A tyrosine sits on a helix of the target, an anti-sigma factor antagonist from Herbaspirillum, with an arginine nearby and a patch of hydrophobic and acidic residues alongside. A 64-residue minibinder with three helices is modelled against this surface. All structures and binding outcomes here are computed predictions, and none comes from an experiment.

Target sequence: MKLETSQNDGVMIVRASGRLDANGAGEFVVQLREQCDGTAKKLILDFSGLTELGSAGLRVLYLLSKKTKGARDCLLVAGMRPCVRDVFDDTGFVALYKVVDTVEECLHASHA

Starting binder sequence: GRRRSLRIYRDMYRRSDPGEREDIRELLEEAARMHDYRRRQGVKPSRRERETFRAIRQAYEEFQ

Backbone model:
Amino acid sequence: MKLETSQNDGVMIVRASGRLDANGAGEFVVQLREQCDGTAKKLILDFSGLTELGSAGLRVLYLLSKKTKGARDCLLVAGMRPCVRDVFDDTGFVALYKVVDTVEECLHASHA
Amino acid sequence: GRRRSLRIYRDMYRRSDPGEREDIRELLEEAARMHDYRRRQGVKPSRRERETFRAIRQAYEEFQ
């Protein structure tokens, strides 16, 4: 599991690569805490490099949604592969995160 | 579908301690409330959304 983060104008982009399984979920939390200062008003999760989303990863995403204060439009997930998207849809996580096709869509919507 | 959704929630719950289990129950309740809200706003649920909602309700009841 690797995280790459960037932040600009209150928007934080987190690109996750690998698997959000039992081990990967722990690495995600640790790396996010090291790289995020908690001041962002909008969070975009770029999951284009994510190959698996398990129950441990879903729990972390739930906790993250509670920690990120804001409406659903402030929490976005972009670029999910079909296998990951199926898990997201089947667990009702679309109630917590706005799903978009690409990070670029999030950035355009943010500036509109 | 519904069977996969239940399997995922059961796995999450089984692997969790009491505090994490409370978080899972909150998640299921919030998802159910959002489904009800959307329906009251006139949004027609897809077949997949209806199946997911049934799984959420079943899991919530099971985890009480």

Each candidate is compared with the parent sequence, the best design up to that point. All substitutions are in the binder.

## Candidate 1: E30Y

Glu30, on binder helix 2, only grazes target Tyr62 and Leu96. With E30Y, predicted affinity is essentially unchanged. The new ring rests against target Ala95 and Leu96, but this added hydrophobic contact brings no evident gain, and the parent sequence stays.

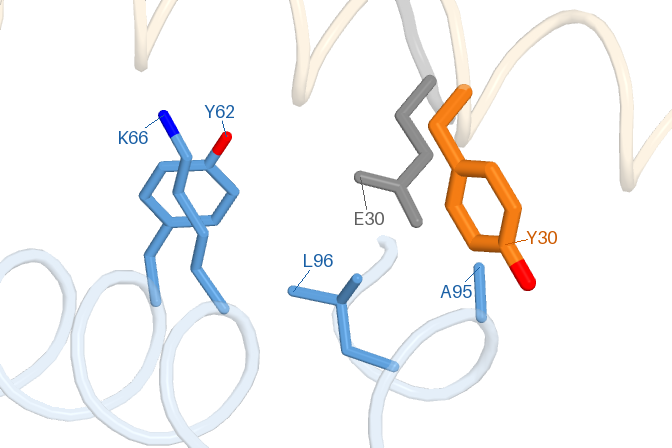
E30Y near target Tyr62, Lys66, Ala95 and Leu96, with the old side chain gray, the new one orange and target residues blue. In every panel, a dashed line is a polar contact in that particular model; the description keeps to bonds found in a majority of the models.

## Candidate 2: E20Q

Glu20, also on helix 2, lies against target Arg59 and forms a salt bridge with it. The calculation is indifferent to E20Q, which is not kept. Gln20 still touches Arg59 without the charge pairing, while binder Asp23 loses contact with target Tyr62. The salt bridge appears dispensable when a similarly shaped polar side chain takes its place.

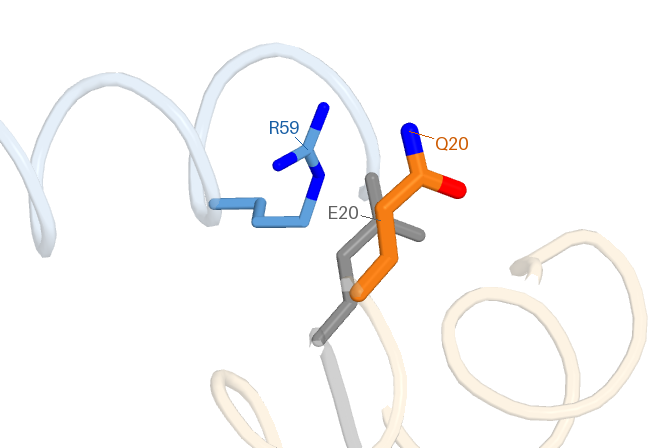
E20Q beside target Arg59.

## Candidate 3: E20Y

E20Y replaces the same partner of target Arg59 with an aromatic residue. Predicted affinity falls, and the binder has no reliable placement. Since glutamine is tolerated, the bulk and rigidity of the ring are likelier causes than the lost charge.

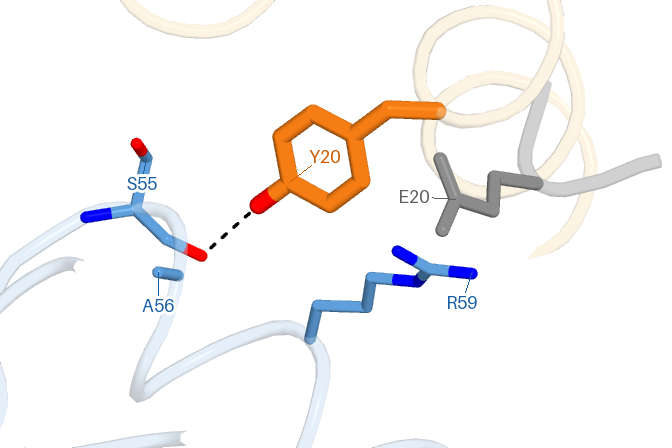
E20Y with target Ser55, Ala56 and Arg59.

## Candidate 4: Y9N

Tyr9, on binder helix 1, leans on target Thr91 and hydrogen-bonds to its backbone. Y9N is disfavored by the calculation, and the docking becomes uncertain. Asparagine can form hydrogen bonds, but it is probably too short to reach the same backbone or cover Thr91.

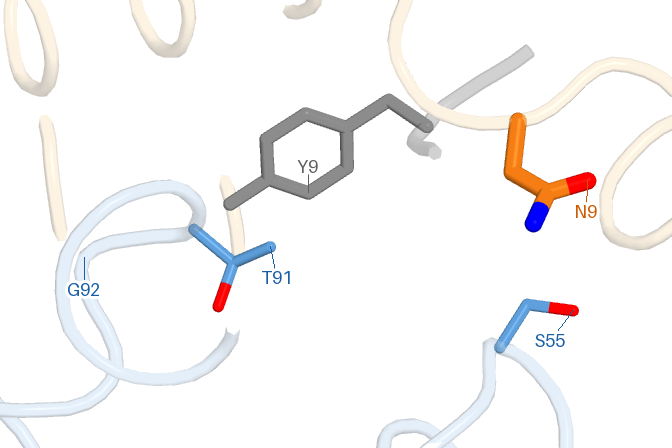
Y9N laid onto the parent's pose, near target Ser55, Thr91 and Gly92.

## Candidate 5: D11N and M12F

On helix 1, Asp11 hydrogen-bonds to target Ser55, and Met12 nestles against Ser55, Leu58 and Arg59. When D11N and M12F are combined, the modelled interface deteriorates, leaving no dependable pose to inspect. A stiff ring may fit poorly where methionine can bend, or the lost charge may matter. The two effects cannot be separated.

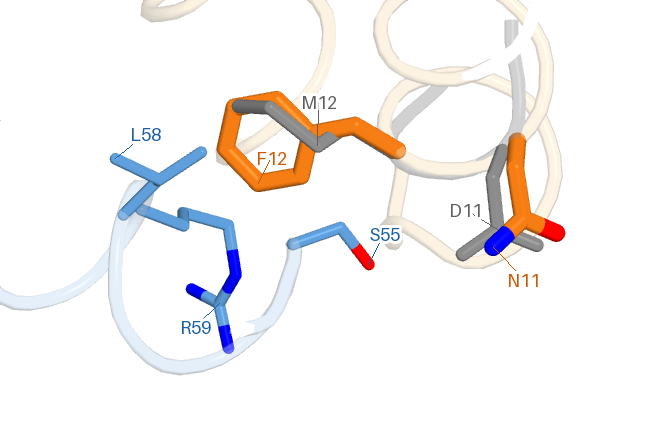
M12F and D11N laid onto the parent's pose, with target Ser55, Leu58 and Arg59.

## Candidate 6: E26M

Glu26, on helix 2, makes only glancing contact with target Tyr62. E26M leaves predicted affinity about level and is not adopted. Methionine merely brushes Tyr62 and Lys66, so it probably buries too little surface to help.

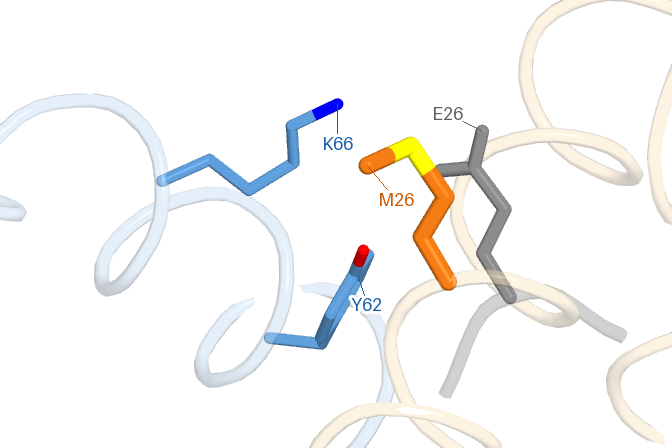
E26M near target Tyr62 and Lys66.

## Candidate 7: Y9R and E26R

Y9R replaces the tyrosine bonded to the backbone of target Thr91, and E26R reverses the charge at the fringe of target Tyr62. The calculation disfavors the pair and cannot place the binder with confidence. Losing Tyr9 is a plausible cause, given Y9N, although Arg26 could also be repelled by target Lys66.

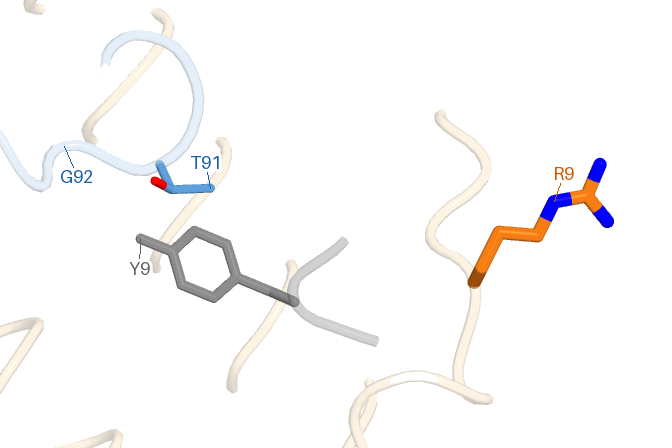
Y9R laid onto the parent's pose, beside target Thr91 and Gly92.

## Candidate 8: M12S and E20Q

M12S shortens the side chain covering target Ser55, Leu58 and Arg59, while E20Q removes the salt bridge to Arg59. Predicted affinity falls, and no trustworthy pose emerges. Because E20Q alone is neutral, suspicion rests on M12S. Serine presumably leaves bare the surface that methionine covers.

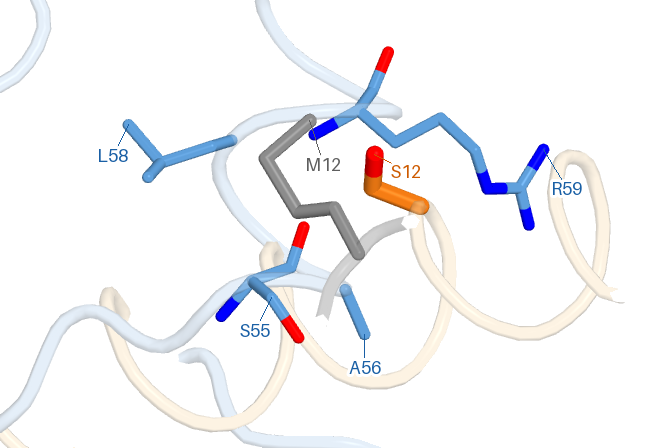
M12S laid onto the parent's pose, with target Ser55, Ala56, Leu58 and Arg59.

## Candidate 9: Y9S

Y9S trades the tyrosine that lies on target Thr91 and bonds to its backbone for a small hydroxyl-bearing residue. The modelled interface deteriorates and the binder's position is unresolved. A hydroxyl alone seems insufficient without the ring that carries it out to the target. The starting design is still the parent sequence.

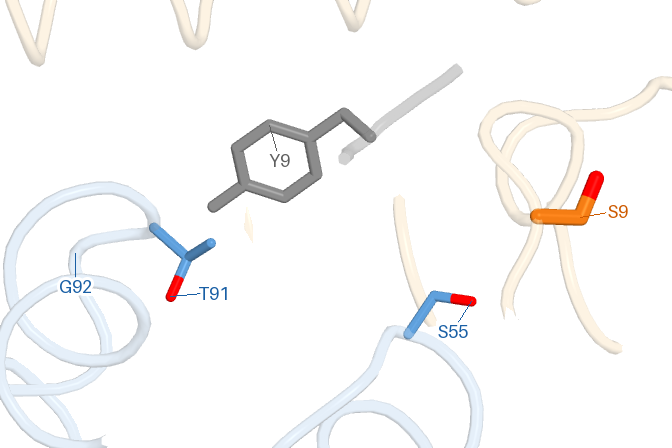
Y9S laid onto the parent's pose, near target Ser55, Thr91 and Gly92.

## Candidate 10: S5T and A31L

Ser5, on helix 1, hydrogen-bonds to the backbone of target Asp90, whereas Ala31, on helix 2, has no lasting contact with the target. With S5T and A31L together, predicted affinity rises sharply. Thr5 keeps the hydrogen bond and also presses against Asp90, and Leu31 reaches target Leu96. Binder Asp11 loses its bond to target Ser55.

Both substitutions add nonpolar bulk, which probably fills space at the interface, but neither is tested alone and the credit cannot be divided. Both enter the parent sequence.

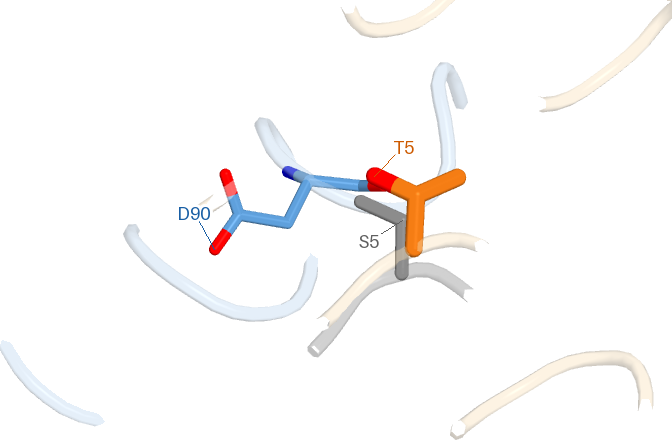
S5T beside target Asp90.

## Candidate 11: I56Q

Ile56, on binder helix 3, lightly touches target Thr91 and Gly92. I56Q is disfavored by the calculation and dropped. Yet Gln56 hydrogen-bonds to the backbone of Thr91, binder Thr52 bonds to the backbone of target Asp90, and the bond from binder Asp11 to target Ser55 returns. These contacts do not explain the decline. Isoleucine may support the binder's own fold, or the polar amide may be costly to bury.

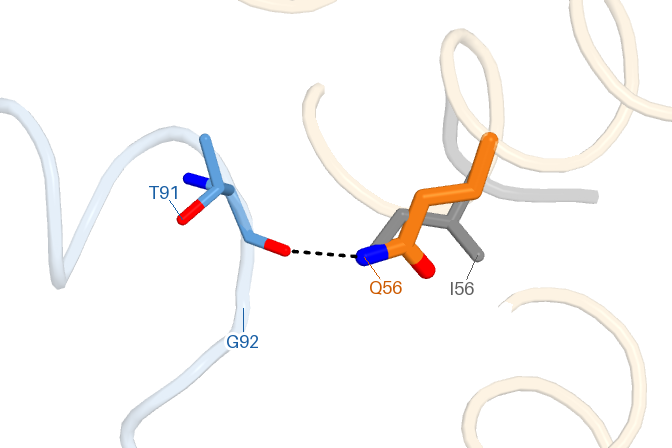
I56Q near target Thr91 and Gly92.

## Candidate 12: Y9L

In the current parent sequence, Tyr9 still lies on target Thr91 and bonds to its backbone. Y9L brings a steep fall in predicted affinity. Leu9 holds no stable contact with the target, and binder Thr52 comes away from target Asp90. Together with the other replacements, this suggests that position 9 needs tyrosine's combination of reach, flat surface and hydroxyl.

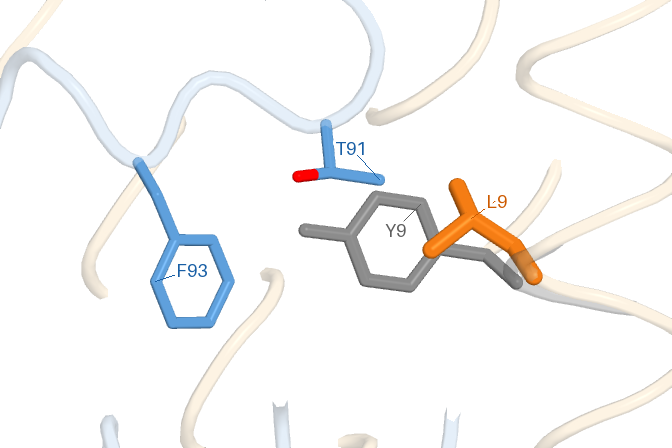
Y9L with target Thr91 and Phe93.

## Candidate 13: R48K

Arg48, on helix 3, forms salt bridges with target Asp86, Asp89 and Asp90 and lies along Asp89. Under R48K, predicted affinity holds roughly steady, and the parent sequence is retained. Lys48 has no persistent target contact. Elsewhere, binder Asp23 gains contact with target Leu63, and binder Thr52 parts from target Asp90. The salt bridges may be worth little because water competes for exposed charges, or lysine may preserve a general attraction to the acidic patch.

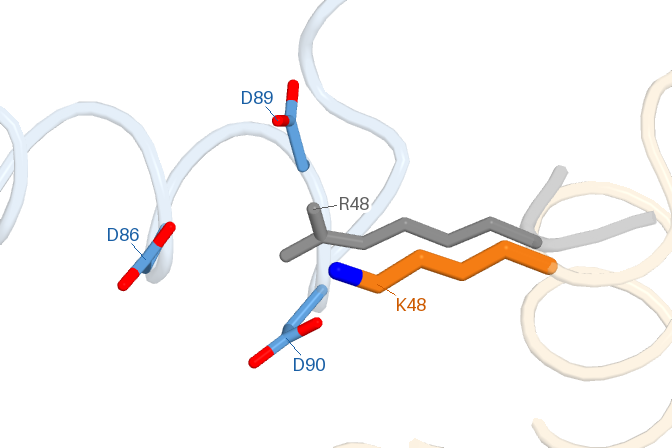
R48K facing target Asp86, Asp89 and Asp90.

## Candidate 14: E20M and L27Y

Glu20 pairs with target Arg59, and Leu27, in the middle of helix 2, sits against target Tyr62 and Phe93. Combining E20M with L27Y makes the modelled interface deteriorate markedly. Met20 touches target Arg59, Tyr62 and Leu63, Tyr27 adds Leu96 to the old contacts, and the backbone of binder Gly1 bonds to target Asp90. The broader contact does not account for the result. Tyr27 might crowd the hydrophobic patch, or position 20 might need a polar residue, but neither substitution is isolated.

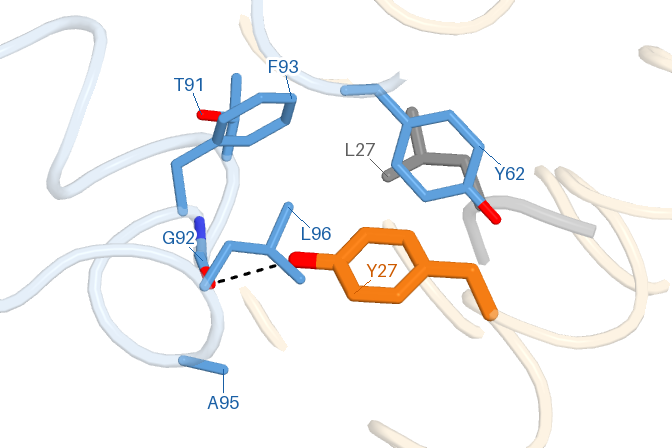
L27Y among target Tyr62, Thr91, Gly92, Phe93, Ala95 and Leu96.

## Candidate 15: L27M

L27M exchanges the branched leucine on target Tyr62 and Phe93 for an unbranched side chain. Predicted affinity rises, and the substitution joins the parent sequence. Met27 keeps both aromatic partners, while other binder residues gain contacts: Glu30 with target Tyr62, Leu31 with Phe93, and Arg38 with Ala95. Methionine's flexibility probably lets helix 2 settle more closely along the target.

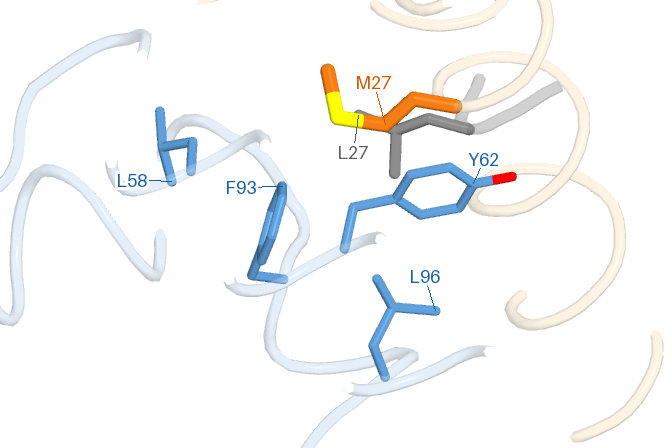
L27M with target Leu58, Tyr62, Phe93 and Leu96.

## Candidate 16: E30Y

E30Y returns in a parent sequence carrying Thr5, Met27 and Leu31, where Glu30 now rests on target Tyr62. The calculation favors the substitution, and it is kept. Tyr30 fits against target Tyr62, Ser65, Lys66 and Leu96, and hydrogen-bonds to both the side chain and backbone of Ser65. Binder Met34 gains contact with target Gly70, while binder Glu20 loses its salt bridge to target Arg59. The same substitution is neutral in the starting design, so the intervening changes probably position the ring where it can both pack and bond.

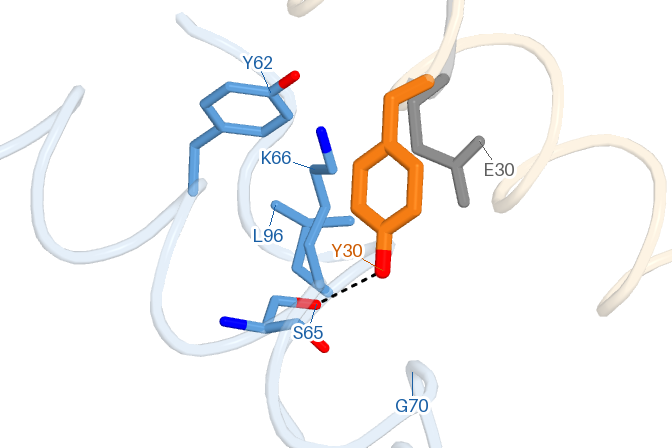
E30Y among target Tyr62, Ser65, Lys66, Gly70 and Leu96.

## What this target wants

The best design is candidate 16, which carries S5T, L27M, E30Y and A31L. Its modelled interface is confident, and its predicted affinity is far above that of the starting design.

Final binder sequence: GRRRTLRIYRDMYRRSDPGEREDIREMLEYLARMHDYRRRQGVKPSRRERETFRAIRQAYEEFQ

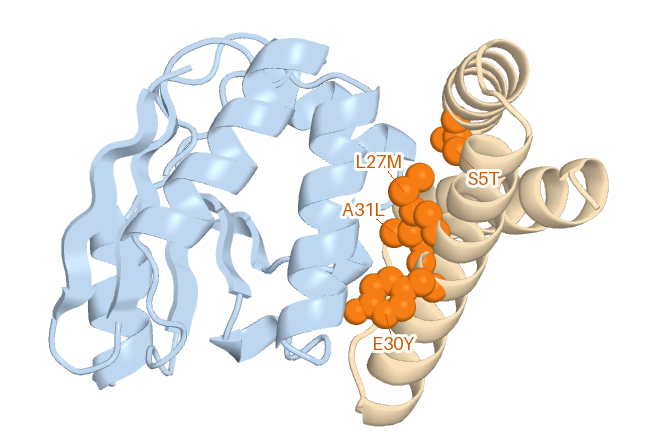
The whole final complex, with the target pale blue, the binder pale orange and side chains that differ from the start as orange spheres.

The predictions favor a helix laid closely over target Tyr62, Phe93 and Leu96. It presents a flexible methionine at binder position 27, a leucine at 31 and, with those in place, a tyrosine at 30 that reaches target Ser65. On helix 1, they favor keeping Tyr9 against the backbone of target Thr91 and Met12 near Ser55. Threonine at position 5 fits against target Asp90, though its benefit is known only jointly with Leu31.

Individual salt bridges seem less important, since glutamine at 20 and lysine at 48 are tolerated. The calculation argues against replacing Tyr9, shrinking Met12, placing tyrosine at 20 or putting glutamine at 56, and against the pairs D11N with M12F and E20M with L27Y. Extra contacts alone do not guarantee higher predicted affinity. The favored designs add well-fitted hydrophobic packing while preserving the hydrogen bonds to the backbone of target Asp90 and Thr91.